# Editing a minibinder against ferrous iron transport protein A

The target, ferrous iron transport protein A from Clostridia incertae sedis: MALGSAGAIVRLGESGAMRRRLLDIGFTQGAQVRCELASPSGDPRAYRVRGTLVALRQENARNIFVEG

The starting 88-residue minibinder: QEFTEYKIRIIADGKTITIYFLLSPKEVVIIILDDDEGVGEALRFDIKEEKKLLLSVLRKIRKLAKKSKSKEAEEIVEEVIEKVESIQ

Predicted complex (target, then binder):
């Protein structure tokens, strides 16, 4: 997901504890997520979901599938 | 958005935490990541409107760096505090 872009969550590719953590934070199907900012190196990046700003490394963020 | 990045790594409660400070003329973003999980929180501060709150958070992070016995981390946080205090 590019800086400044947004989309609705279609699927999470994560499993186990990470999946549970992401769902608890609000990364649920249909939720709008937007990439609000990135560190100068491009990793990590911060994403707005359900009003919460959440930081993710790219290796975890790439398992969050969106359409939009 | 163009940010100057500062980064520290400290140990709190047996966990390795990486904290990023992203500074620009108008805002500071503090990212707190648990190194093992790769997910964390981001706190966004308008320097002009929220300077007091921002400094309060930075001073708490400085305390954690001191508790972690990382002189390098402590010095970096102090530099960030000085930069925030000097803006305006």

The site includes the target's strand residues Leu37 and Leu53 to Leu56, helix residues Met18 and Ile25, and loop prolines Pro40 and Pro44, with charges at Arg21, Glu36 and Arg57. The binder's fourth strand pairs with the target through backbone hydrogen bonds.

All structures and effects on binding here are computed, not measured. Each trial edits the current lead, initially the starting design.

## Trial 1: E5Y, T18N, G38T

Is this variant predicted to bind less well than the current lead?

Result: Yes, far less well. Originally, binder Glu5 rests on target Pro40, while binder Thr18 grazes target Arg57 and binder Gly38 hydrogen-bonds to that arginine's backbone. The variant cannot be placed reliably, leaving the cause unclear.

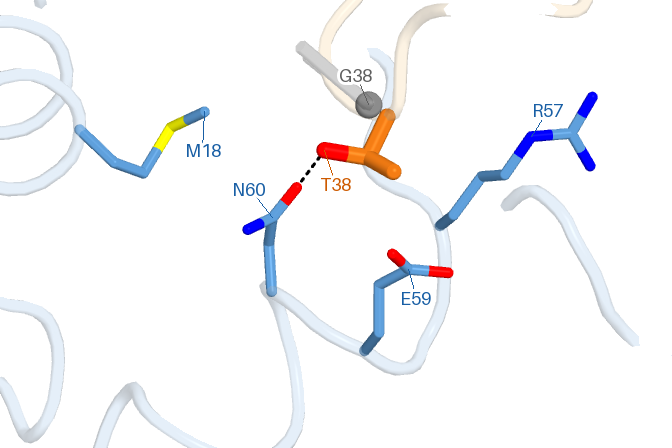
G38T near target Met18, Arg57, Glu59 and Asn60, with the old side chain gray, the new orange and target residues blue. Only one of the repeated predictions is pictured each time, with dashes for its possible hydrogen bonds; only those that persist from model to model count as bonds in the text.

## Trial 2: Y20V, G38F

After these edits, does predicted binding go down?

Result: Yes, it goes down. Binder Phe38 trades glycine's backbone bond for contact with target Met18 and Asn60, while the smaller Val20 nearly loses target Pro44. Either loss could matter.

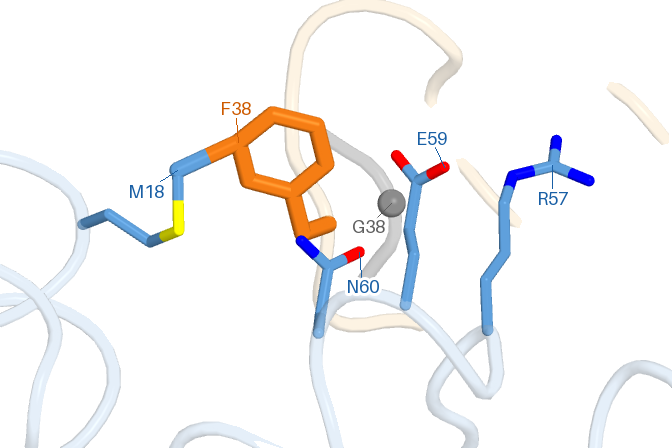
G38F near target Met18, Arg57, Glu59 and Asn60.

## Trial 3: L22F, G38R, A42I

Is this variant expected to bind more tightly or more loosely?

Result: Much more loosely. In the current lead, binder Leu22 touches target Ser39, and binder Gly38 and Ala42 make backbone bonds to target Arg57 and Leu53. Strand pairing may suffer, but no dependable complex emerges to show it.

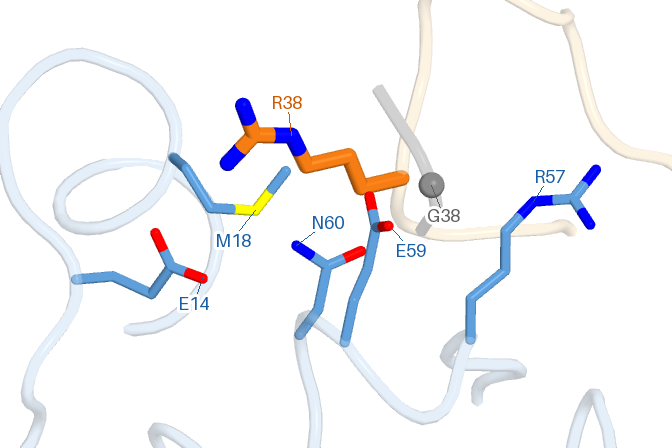
G38R near target Glu14, Met18, Arg57, Glu59 and Asn60.

## Trial 4: E5L, G40M

What do these edits do to computed affinity?

Result: They reduce it sharply. Binder Gly40 originally hydrogen-bonds to the backbone of target Ala55, and a side chain might crowd that pairing. However, the variant's placement is uncertain, and binder Glu5 changes too.

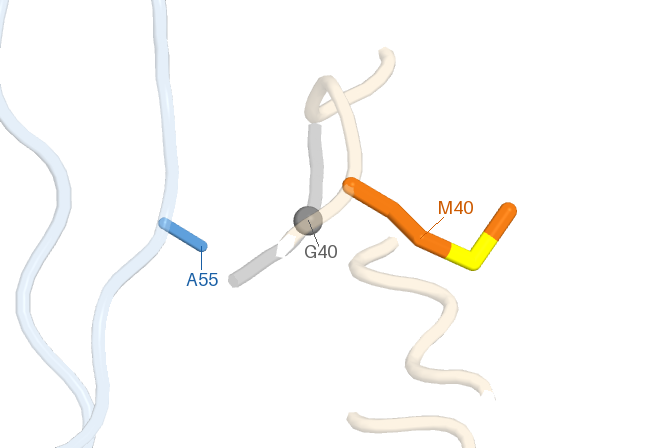
G40M beside target Ala55.

## Trial 5: I31M, G38W

Would this variant be expected to bind less well?

Result: No, about as well, and the current lead stays. Binder Met31 keeps target Pro44 and adds Ala55; binder Trp38 reaches target Glu14, Met18 and Asn60. Added packing may offset the backbone bonds lost at binder positions 38 and 42. A large residue can evidently fit at 38.

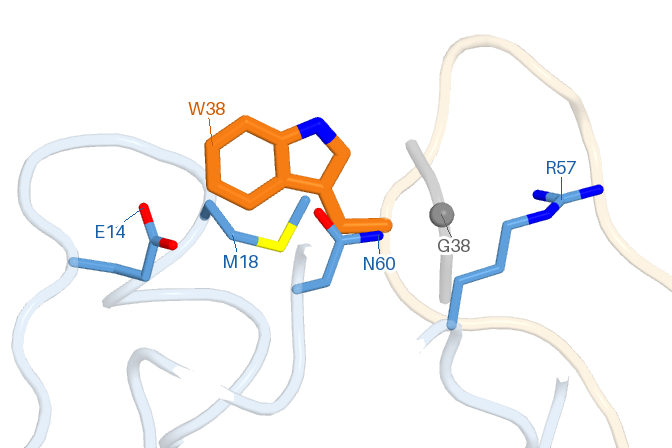
G38W near target Glu14, Met18, Arg57 and Asn60.

## Trial 6: F3V, E5A, I31F, R44A

Does modelled binding fall after these edits?

Result: Yes, steeply. The edits shorten binder Phe3 and Glu5, which cover target Pro40, enlarge binder Ile31 beside target Pro44, and remove binder Arg44's salt bridge to target Glu36. With no trustworthy new structure, the cause remains open.

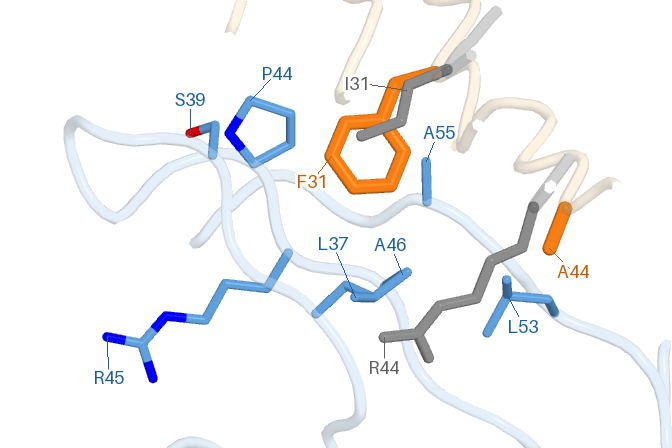
I31F and R44A near target Leu37, Ser39, Pro44, Arg45, Ala46, Leu53 and Ala55.

## Trial 7: F3K, E5D, V29L, R44K

Is predicted binding tighter or looser?

Result: Far looser. All four original binder residues lie against target Pro40 or Leu37. Lysine may replace phenylalanine poorly on such nonpolar surface, though the new contacts cannot be established.

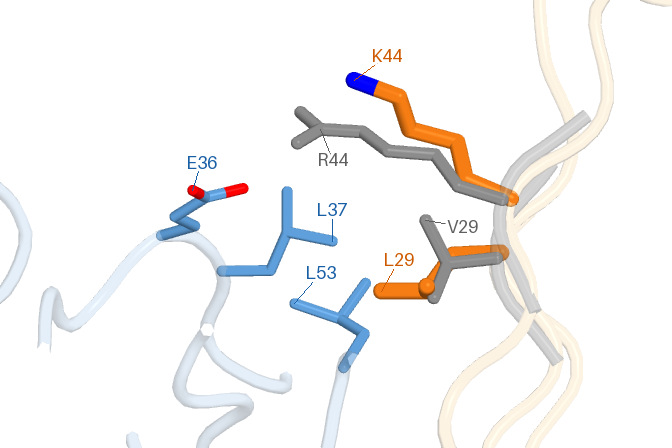
R44K and V29L near target Glu36, Leu37 and Leu53.

## Trial 8: F3N, D34E, G40A, E41D

What happens to predicted affinity?

Result: It drops greatly. Binder Asp34 and Glu41 only skim the target, so losing Phe3's ring or crowding the strand at Gly40 seems the likelier cause. No convincing complex is available to check this.

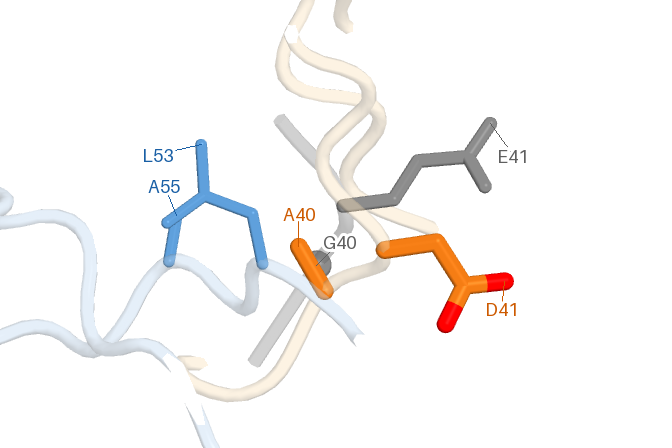
G40A and E41D near target Leu53 and Ala55.

## Trial 9: K69G

Is K69G predicted to bind less well than the current lead?

Result: No, about as well, and it is not kept. Neither lysine nor glycine in this binder loop holds a lasting contact with the target.

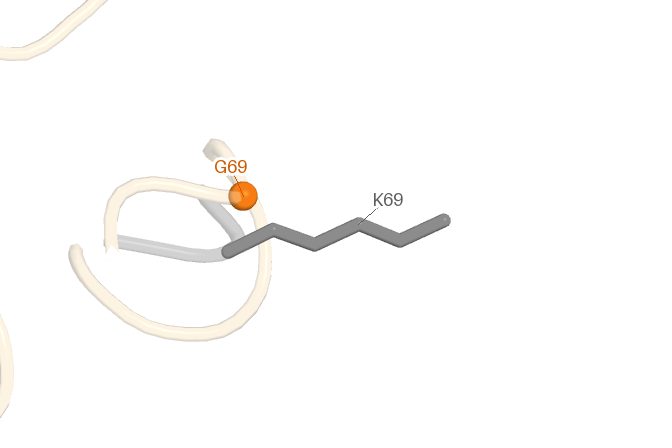
K69G, with no target residue close enough to draw.

## Trial 10: E5Q, V29K

Does computed binding go down with this pair?

Result: Yes, it does. Binder Gln5 and Lys29 still touch target Pro40 and Leu37, respectively, but binder Arg44 loses target Glu36 and Leu37. The new lysine's positive charge may push that arginine away.

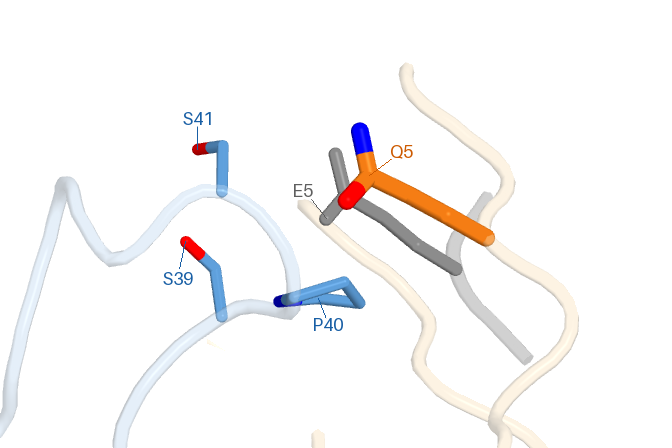
E5Q near target Ser39, Pro40 and Ser41.

## Trial 11: I10V, A42V

Is this variant modelled to bind more tightly or more loosely?

Result: More tightly, and both edits carry forward. Binder Ala42 contacts target Leu53; Val42 covers target Leu53, Val54 and Ala55, although backbone bonds at binder positions 38 and 42 disappear. Binder position 10 lies off the interface, so the broader hydrophobic packing probably explains the gain.

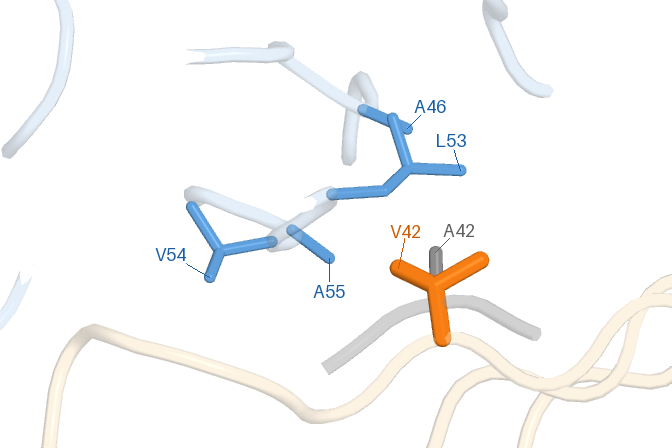
A42V near target Ala46, Leu53, Val54 and Ala55.

## Trial 12: Y20I, G38E, V42T

What do these edits do to expected affinity?

Result: They reduce it greatly. Binder Ile20 retains target Pro44 and binder Glu38 meets target Asn60, but binder Thr42 exchanges target Val54 and Ala55 for Ala46. Binder Leu33 and Asp35 both lose target Arg57. That loss, or a hydroxyl on the nonpolar patch, may contribute.

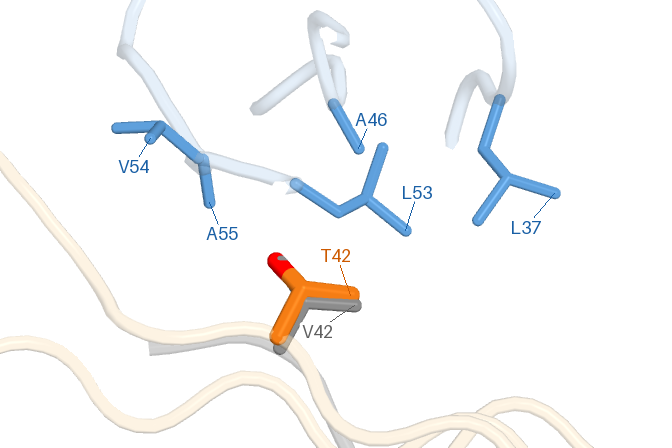
V42T near target Leu37, Ala46, Leu53, Val54 and Ala55.

## Trial 13: E2N, K15R, V39I, E75K

Would this variant be predicted to bind less well?

Result: No, better, and all four edits are kept. Binder Ile39 retains valine's contacts with target Ile25, Val54 and Leu56 and adds target Met18, Arg21 and Leu22. Its extra carbon plausibly fills space between helix and strand. The other edits lack stable target contacts, though their effects are not isolated.

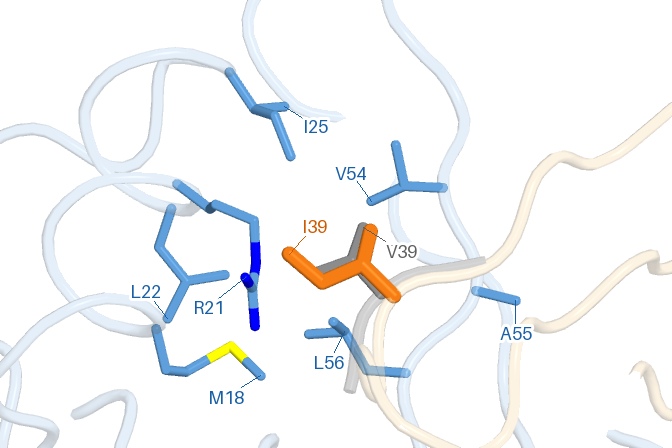
V39I among target Met18, Arg21, Leu22, Ile25, Val54, Ala55 and Leu56.

## Trial 14: D34V

After D34V, does predicted binding decline?

Result: No, it stays about level, and the current lead stands. Neither side chain engages the target. Binder Gly38 regains its backbone bond to target Arg57, while binder Glu37 stops packing against target Arg21.

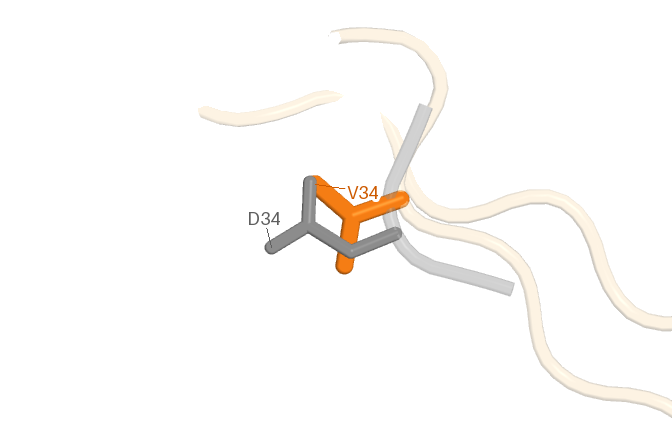
D34V, with no target residue close enough to draw.

## Trial 15: Q1F

Is Q1F expected to bind more tightly or more loosely?

Result: Far more loosely. Binder Gln1 brushes target Leu3, Glu36, Leu37 and Ala38, whereas Phe1 finds no consistent partner. Such small contact changes do not explain so large a drop.

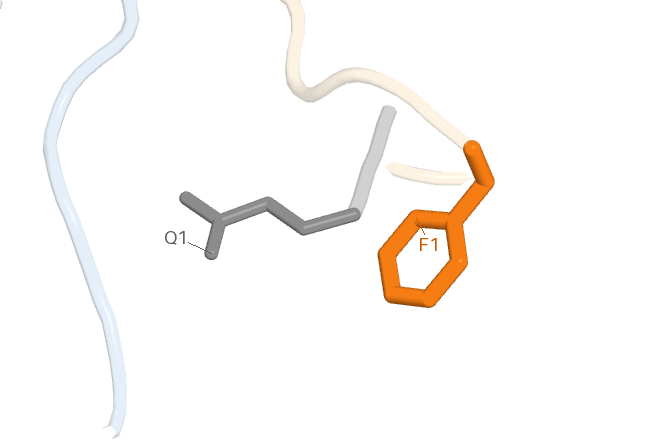
Q1F, with the old binder laid onto the new pose and no target residue close enough to draw.

## Trial 16: L33F

What does L33F do to computed affinity?

Result: It raises it, giving a new current lead. Binder Leu33 rests only on target Arg57; Phe33 also reaches target Pro44, Ala55 and Leu56. The broad ring appears to bridge loop and strand, outweighing binder Ile31's lost contact with target Pro44.

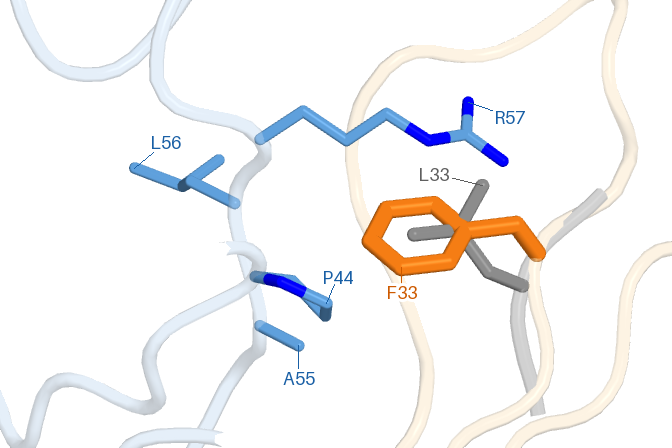
L33F near target Pro44, Ala55, Leu56 and Arg57.

## Trial 17: E27M, E41Q, V77A

Is this variant predicted to bind less well than the current lead?

Result: No, better, and the edits are kept. None of these positions steadily touches the target before or after. Binder Asp35 and Glu37 gain backbone hydrogen bonds to target Arg57 and Arg21, while packing shifts elsewhere. The benefit may be indirect, and no single edit can be credited.

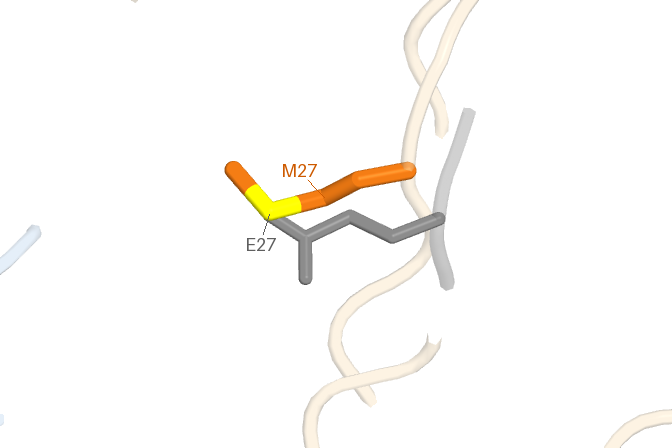
E27M, with no target residue close enough to draw.

## The resulting design

The best design overall comes from trial 17: QNFTEYKIRVIADGRTITIYFLLSPKMVVIIIFDDDEGIGQVLRFDIKEEKKLLLSVLRKIRKLAKKSKSKEAEKIAEEVIEKVESIQ

It carries E2N, I10V, K15R, E27M, L33F, V39I, E41Q, A42V, E75K and V77A. Its interface is modelled with confidence, and it is predicted to bind far better than the start.

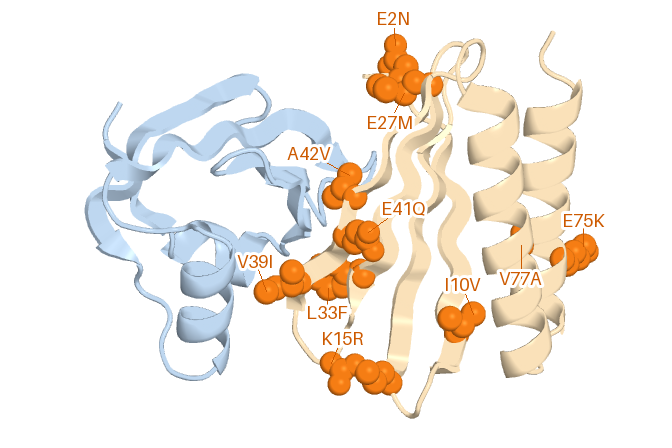
The final complex, with the target pale blue, the binder pale orange and side chains that differ from the start as orange spheres.

## What this target wants from a binder

The predictions favor a paired strand surrounded by hydrophobic packing. On the binder, that means glycine at 40 against target Ala55, phenylalanine at 33 spanning target Pro44 and Arg57, isoleucine at 39 against the target helix, and valine at 42 over target Leu53 to Ala55. Of these, only Phe33 is tested alone.

Around this core, the favored designs keep binder Phe3 and Glu5 on target Pro40, binder Tyr20 on target Pro44, and binder Val29 on target Leu37. Binder Asp35 and Arg44 supply opposite charges for target Arg57 and Glu36.

The predictions argue against replacing binder Gln1 with phenylalanine. Less certainly, because the edits come in groups, they disfavor a side chain at binder position 40, losing the ring at 3, lysine at 29 and threonine at 42. Binder position 38 can accommodate tryptophan alongside Met31, but no variant replacing its glycine improves predicted binding.